A lone histidine lies among the leucines of a helical patch on actin-related protein 2/3 complex subunit 5A from flowering plants (Mesangiospermae), the target of this 64-residue minibinder.

Target sequence: MAEFVEADNAEAIIARIETKSRKIESLLKQYKHVEALKTALEGSPPKTRDERCKSANWIVVHRALMAIKDIDGMLNALDVEYYDILMKYLYRGLSTGDRPTCDQCLKIHEKLTERAGLGCILRCLTDTINTV

Starting binder: MTREEKIEVAKELARRIKKSPKLSPVARSVGRLLLALMEEEDLSDEQLEIVYDFIKAYAERLEQ

This is the structural model for those sequences.
């Protein structure tokens, strides 16, 4: 079974997330919204089953997601390897029930699906290992 | 709501999404995909929650 990550304890993972969070805050102050989201998605999801780490990373990703105004521009700039990661966070946002978050996630979801195809959705819903 | 009730609600909402003239072709295709997953896959409770939350959010859009 669990052949899983050795490695980093939750404190180390959270410290890296906090470093990423500070960089994202700086980028957002400079109105570099797409770079903030790319930074948030780097190293995501954290390789852990610890909910504290997953929630901490979600907070960081959520901040960057909500800053995006030009969704097409963001998707043009994002490497395609991050499409599946982004889709997973969109589904996490939809699970919050927070109306502004859900509205943003649905807007991004539609455009991401146009680019990435239905397979992206399928991979996100069936991946039980790299969960966000 | 029971798991079975949640599945039936989600299927009905997905059918409405699939057929809605107010939604884009992409959104209707997503509705068809999610309906097929619920009919042909034995989704975990976690997967079902994700699908349900998504479908509910889209159904709210139909009411705008």
């Amino acid at each position: 079974m669990a052949e899983f990550v050795e490695a980093d304890n939750a404190e180390a993972i959270i410290a890296r997330i906090e470093t990423k969070s500070r960089k994202i805050e700086s980028l957002l102050k400079q109105y570099k919204h797409v770079e903030a989201l790319k930074t948030a998605l780097e190293g995501s999801p954290p390789k852990t089953r610890d909910e504290r780490c997953k929630s901490a990373n979600w907070i960081v990703v959520h901040r960057a997601l909500m800053a995006i105004k030009d969704i097409d521009g963001m998707l043009n700039a994002l490497d395609v390897e991050y499409y599946d990661i982004l889709m997973k966070y969109l589904y996490r946002g939809l699970s919050t029930g927070d109306r502004p978050t859900c509205d943003q996630c649905l807007k991004i979801h539609e455009k991401l699906t146009e680019r990435a195809g239905l397979g992206c959705i399928l991979r996100c819903l069936t991946d039980t290992i790299n969960t966000v | 709501m029971t798991r079975e009730e949640k599945i039936e609600v989600a299927k009905e909402l997905a059918r409405r999404i699939k057929k809605s003239p107010k939604l884009s072709p992409v959104a209707r295709s997503v509705g068809r995909l999610l309906l097929a997953l619920m009919e042909e896959e034995d989704l975990s409770d976690e997967q079902l929650e994700i699908v349900y939350d998504f479908i509910k959010a889209y159904a709210e859009r139909l009411e705008q």

Every structure and binding verdict here comes from computation rather than experiment.

That histidine is the target's His109, and the binder approaches its patch with helices 2 and 3. Each step mutates the working design, the best binder so far.

## Step 1: positions 30 and 57

What does p.Val30Thr + p.Ala57Gly do to helices 2 and 3? It is predicted to be very damaging. Val30 rests against target His109 and Ile121, whereas the more polar threonine keeps only His109. Glycine loses alanine's faint touch on target Leu94 and Leu106, and binder Ile50 leaves target Leu125. Poorer packing and a floppier helix may both contribute.

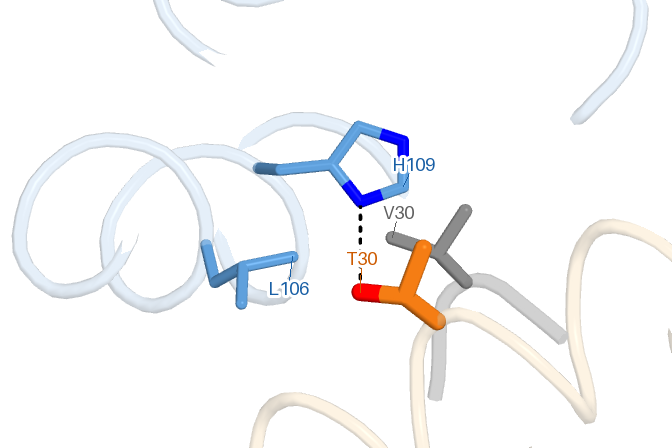
Mutation p.Val30Thr, with the old binder laid onto the new pose: old side chain gray, new orange, target Leu106 and His109 blue. Dashes in these pictures mark polar contacts in a single prediction; the text follows the consensus of the predictions, so the two can differ.

## Step 2: position 29

How does p.Ser29Tyr fare in helix 2? The mutation is predicted to be harmful. Both side chains meet target Leu118, so the ring finds no new partner. Binder Gln47 gains a hydrogen bond to the backbone of target Thr126, leaving the decline unexplained.

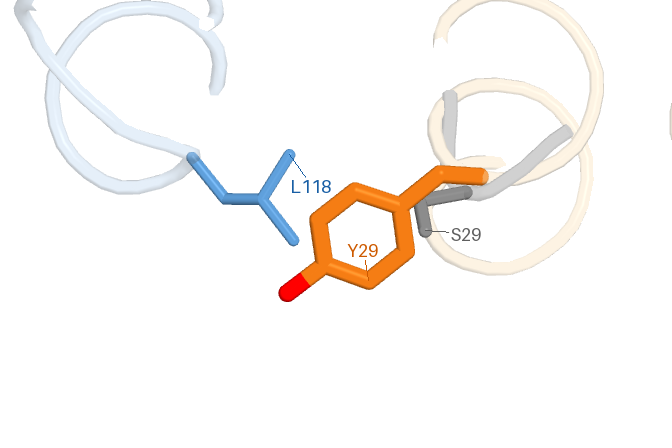
Mutation p.Ser29Tyr beside target Leu118.

## Step 3: position 34

What follows from p.Leu34Pro? It is predicted to be severely harmful. Leu34 only grazes target Leu125, yet the variant has no reliable bound model. Proline lacks a backbone amide hydrogen and probably disrupts helix 2.

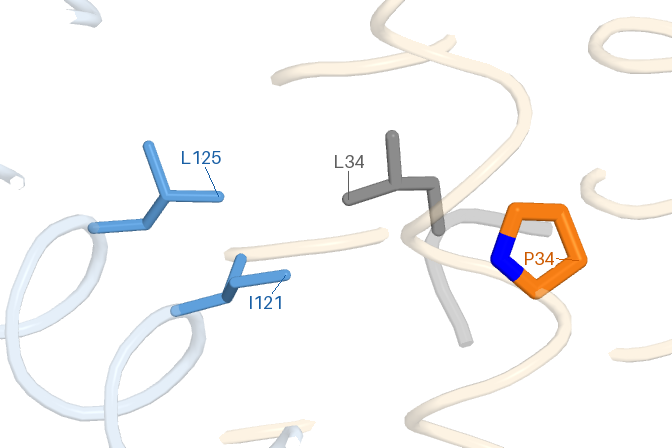
Mutation p.Leu34Pro with target Ile121 and Leu125.

## Step 4: position 47

How does helix 3 take p.Gln47Glu? This is predicted to be highly damaging. Gln47 hydrogen-bonds to the backbone of target Leu125, while the variant cannot be placed with confidence. Glutamate has a similar shape but cannot donate to a backbone carbonyl, a likely cause.

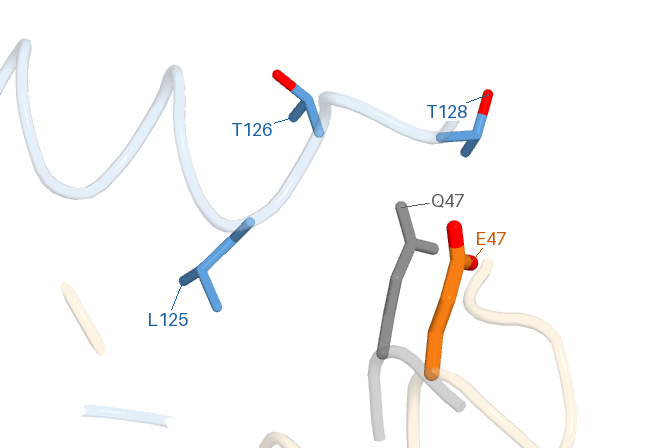
Mutation p.Gln47Glu, laid onto the earlier pose, with target Leu125, Thr126 and Thr128.

## Step 5: position 57

What happens with p.Ala57Lys? Lysine is predicted to be very harmful. Alanine lightly brushes target Leu94 and Leu106, and its replacement leaves the binding arrangement uncertain. A long, charged side chain may fit poorly beside these leucines.

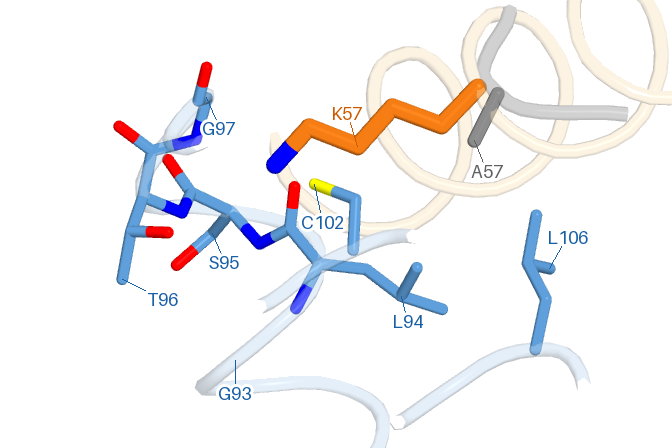
Mutation p.Ala57Lys, laid onto the earlier pose, near target Leu94, Ser95, Cys102 and Leu106.

## Step 6: position 49

What comes of p.Glu49Gln in helix 3? It is predicted to be strongly advantageous and enters the working design. Neither residue contacts the target steadily, though binder Ala57 now meets target Cys102. Removing a negative charge may act indirectly, but the contacts do not explain so large a gain.

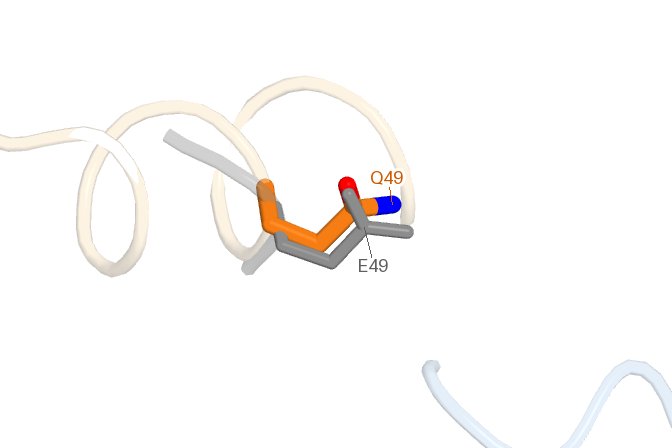
Mutation p.Glu49Gln, with no target residue close enough to draw.

## Step 7: positions 30 and 53

How does p.Val30Ile + p.Asp53Asn compare? The pair is predicted to be helpful, and both are carried forward. The larger Ile30 keeps target His109 and Ile121 and also reaches Thr113. Asn53 lies against target Ser95 as aspartate does, without the charge. Either fuller packing or neutralization could be responsible.

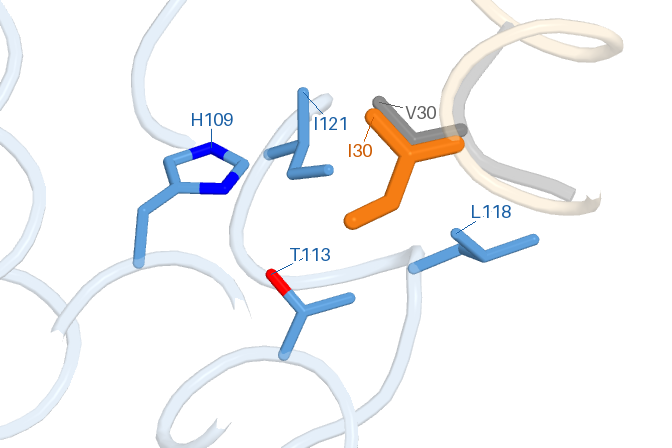
Mutation p.Val30Ile among target His109, Thr113, Leu118 and Ile121.

## Step 8: positions 61 and 64

What does p.Arg61Lys + p.Gln64Asn do near the binder's end? It is predicted to be tolerated, without gain, so the working design stands. Lysine preserves arginine's charge and its packing against target Leu106. In the terminal loop, Asn64 gives up only glancing contact with target Arg99 and Asp103.

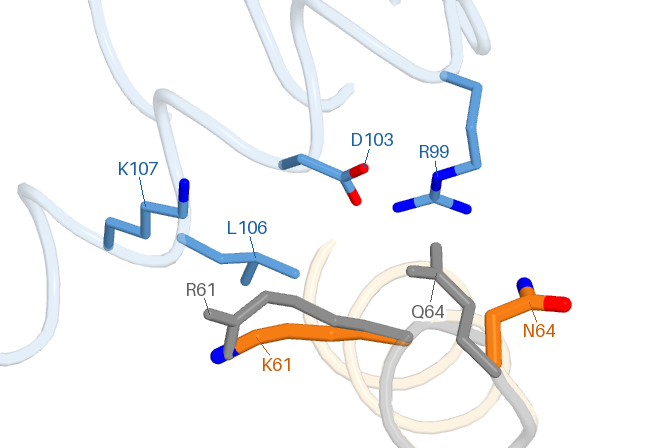
Mutations p.Arg61Lys + p.Gln64Asn with target Arg99, Asp103, Leu106 and Lys107.

## Step 9: position 33

What is the effect of p.Leu33Val in helix 2? Valine is predicted to be very damaging. Leu33 spans target Leu118, Ile121 and Leu122, but valine misses Ile121, and binder Ala57 loses target Cys102. This hydrophobic cluster seems to need leucine's reach.

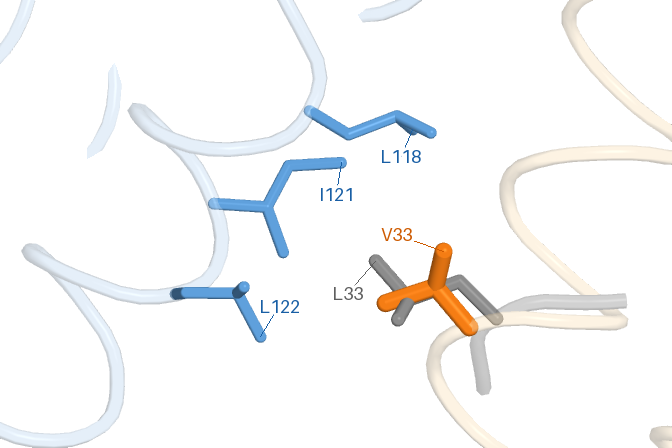
Mutation p.Leu33Val facing target Leu118, Ile121 and Leu122.

## Step 10: position 50

And p.Ile50Val in helix 3? This shortening is predicted to be harmless, but brings no benefit and is not kept. Valine retains isoleucine's contacts with target Tyr91 and Leu125, suggesting the extra carbon is dispensable.

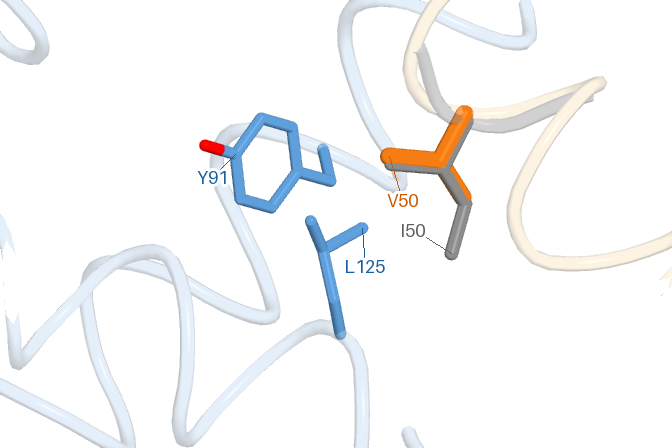
Mutation p.Ile50Val beside target Tyr91 and Leu125.

## Step 11: positions 61 and 64

Where does p.Arg61Asn + p.Gln64Lys lead? The combination is predicted to be tolerated, about level with the working design, which stays. Asn61 keeps target Leu106 and adds a hydrogen bond to Asp103. Lys64 replaces a faint contact with a like charge near target Arg99, so the effects may cancel.

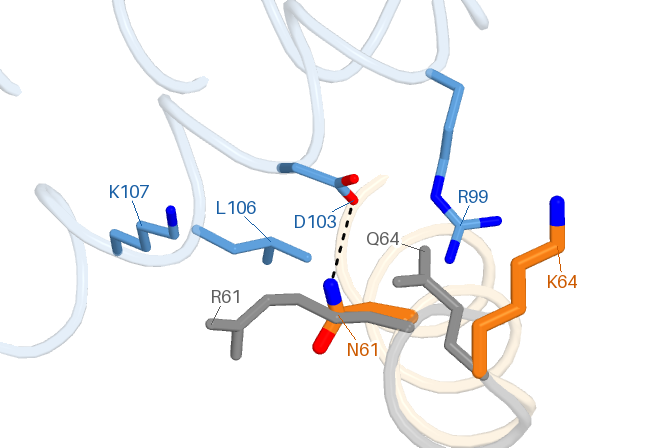
Mutations p.Arg61Asn + p.Gln64Lys near target Arg99, Asp103, Leu106 and Lys107.

## Step 12: position 61

What about p.Arg61Trp, late in helix 3? It is predicted to be highly harmful. Tryptophan leans on target Leu106 just as arginine does, so the contacts offer no explanation. Lost charge or added bulk might matter in this particular design.

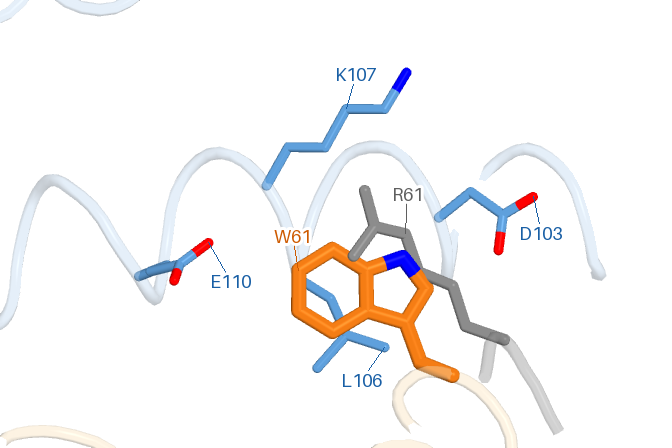
Mutation p.Arg61Trp with target Asp103, Leu106, Lys107 and Glu110.

## Step 13: positions 37 and 54

How does the binder respond to p.Leu37Trp + p.Phe54Asn? Together they are predicted to be severely damaging, and no dependable pose emerges. In the working design, Leu37 meets target Leu122, while Phe54 covers target Leu94, Leu106 and His109. Crowding from tryptophan or a polar asparagine on that greasy surface could each be at fault.

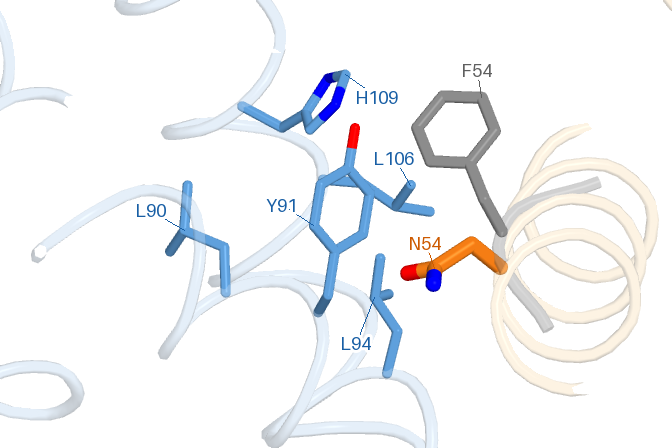
Mutation p.Phe54Asn, laid onto the earlier pose, near target Tyr91, Leu94, Leu106 and His109.

## Step 14: position 54

What results from p.Phe54Leu in helix 3? Leucine is predicted to be advantageous and joins the working design. It keeps target Leu94 and His109 while trading Leu106 for Tyr91. Binder Leu37 gains target Leu125, binder Ala57 gains target Leu106, and binder Tyr58 hydrogen-bonds to target His109.

In exchange, binder Val26 loses target Glu110 and Thr113, and binder Asn53 loses target Ser95. A smaller side chain that remains hydrophobic may let the helices settle more favorably.

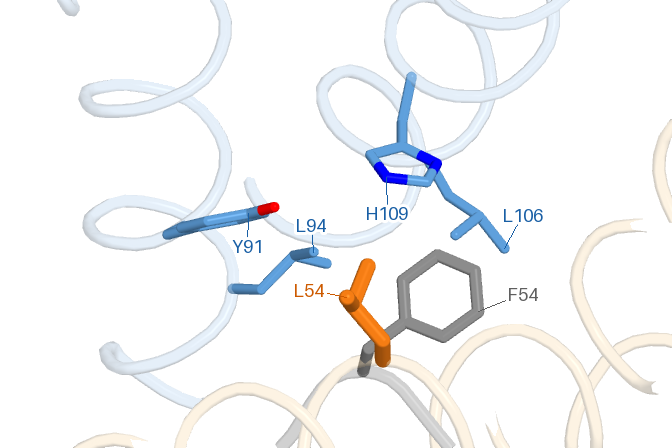
Mutation p.Phe54Leu among target Tyr91, Leu94, Leu106 and His109.

## Step 15: positions 29 and 61

What does p.Ser29Asp + p.Arg61Trp bring? It is predicted to be very harmful, with no trustworthy placement on the target. In the working design, Ser29 skims target Leu118, and Arg61 both touches target Leu106 and forms a salt bridge with Glu110. A charge beside leucine, the loss of that bridge, or both may be the cause.

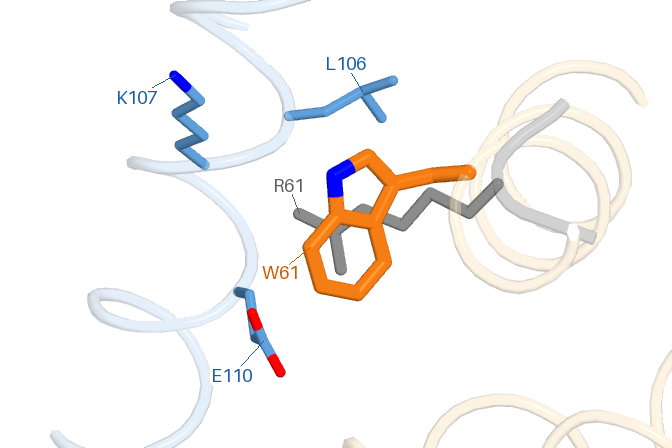
Mutation p.Arg61Trp near target Leu106, Lys107 and Glu110.

## Step 16: positions 26 and 61

How does p.Val26Thr + p.Arg61Trp turn out? This pairing is predicted to be harmless but no improvement, and is set aside. Thr26 adds target Glu110 and Thr113 to valine's contact with Glu114. Trp61 forfeits the salt bridge but lies across target Leu106, Lys107 and Glu110, while binder Leu37 loses target Leu125. The gains may offset the losses, and tryptophan's effect appears to depend on the surrounding sequence.

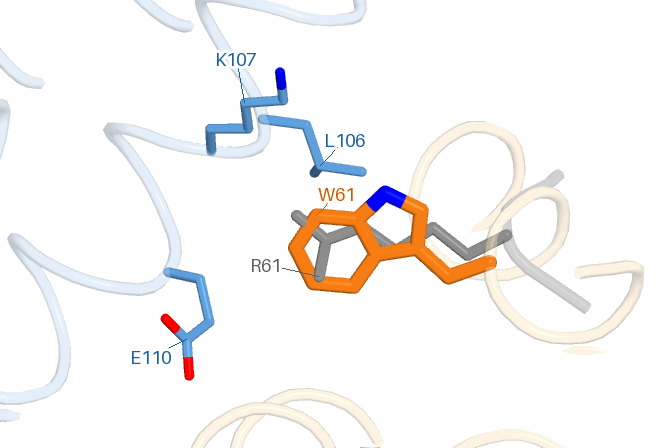
Mutation p.Arg61Trp beside target Leu106, Lys107 and Glu110.

## Step 17: positions 30 and 54

What happens with p.Ile30Ser + p.Leu54Gln? The pair is predicted to be highly damaging, and the complex cannot be modelled confidently. Ile30 contacts target His109, Thr113 and Ile121, and Leu54 contacts target Tyr91, Leu94 and His109. Making both polar probably strips the hydrophobic cover from around the histidine, though their separate shares are unknown.

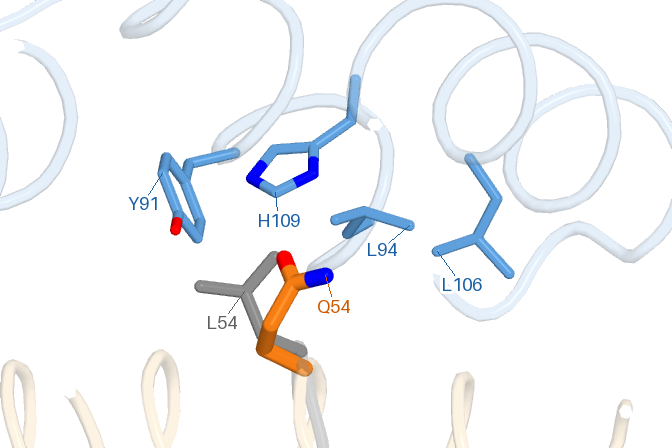
Mutation p.Leu54Gln, laid onto the earlier pose, with target Tyr91, Leu94, Leu106 and His109.

## What the predictions favor

The best design is that of step 14, carrying p.Val30Ile + p.Glu49Gln + p.Asp53Asn + p.Phe54Leu, and its predicted binding is far better than the starting binder's.

Final binder: MTREEKIEVAKELARRIKKSPKLSPVARSIGRLLLALMEEEDLSDEQLQIVYNLIKAYAERLEQ

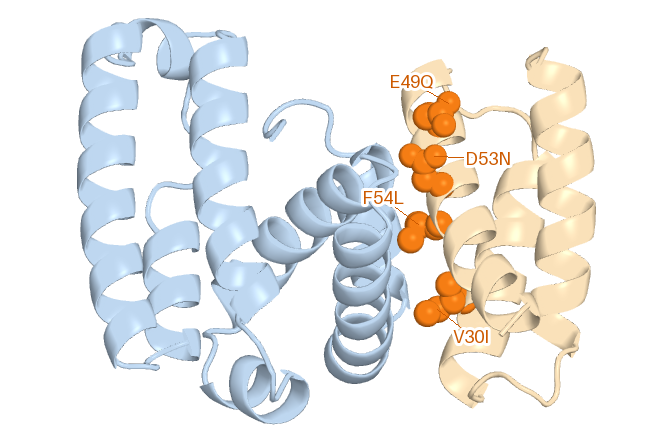
The final complex, with the target pale blue, the binder pale orange and side chains that differ from the start as orange spheres.

The predictions favor a binder face of medium-sized hydrophobic side chains. Ile30 and Leu54 flank target His109, Leu33 reaches across target Leu118, Ile121 and Leu122, and binder Leu37, Ile50 and Val51 gather around target Leu125. Valine suffices at binder position 50 but not at 33.

Polar contacts border this face: Gln47 bonds to the backbone of target Leu125, Tyr58 to target His109 and the Glu110 backbone, and binder Ser24 and Arg61 to target Glu110. Neutral glutamine is favored over glutamate at both 47 and 49, although position 49 has no steady target contact. Position 61 accepts lysine or asparagine in the pairs tried, while tryptophan there is risky.

The models argue against proline at binder position 34, tyrosine at 29 and lysine in place of the small Ala57. They also disfavor polar residues at 30 and 54, though that evidence comes only from paired mutations.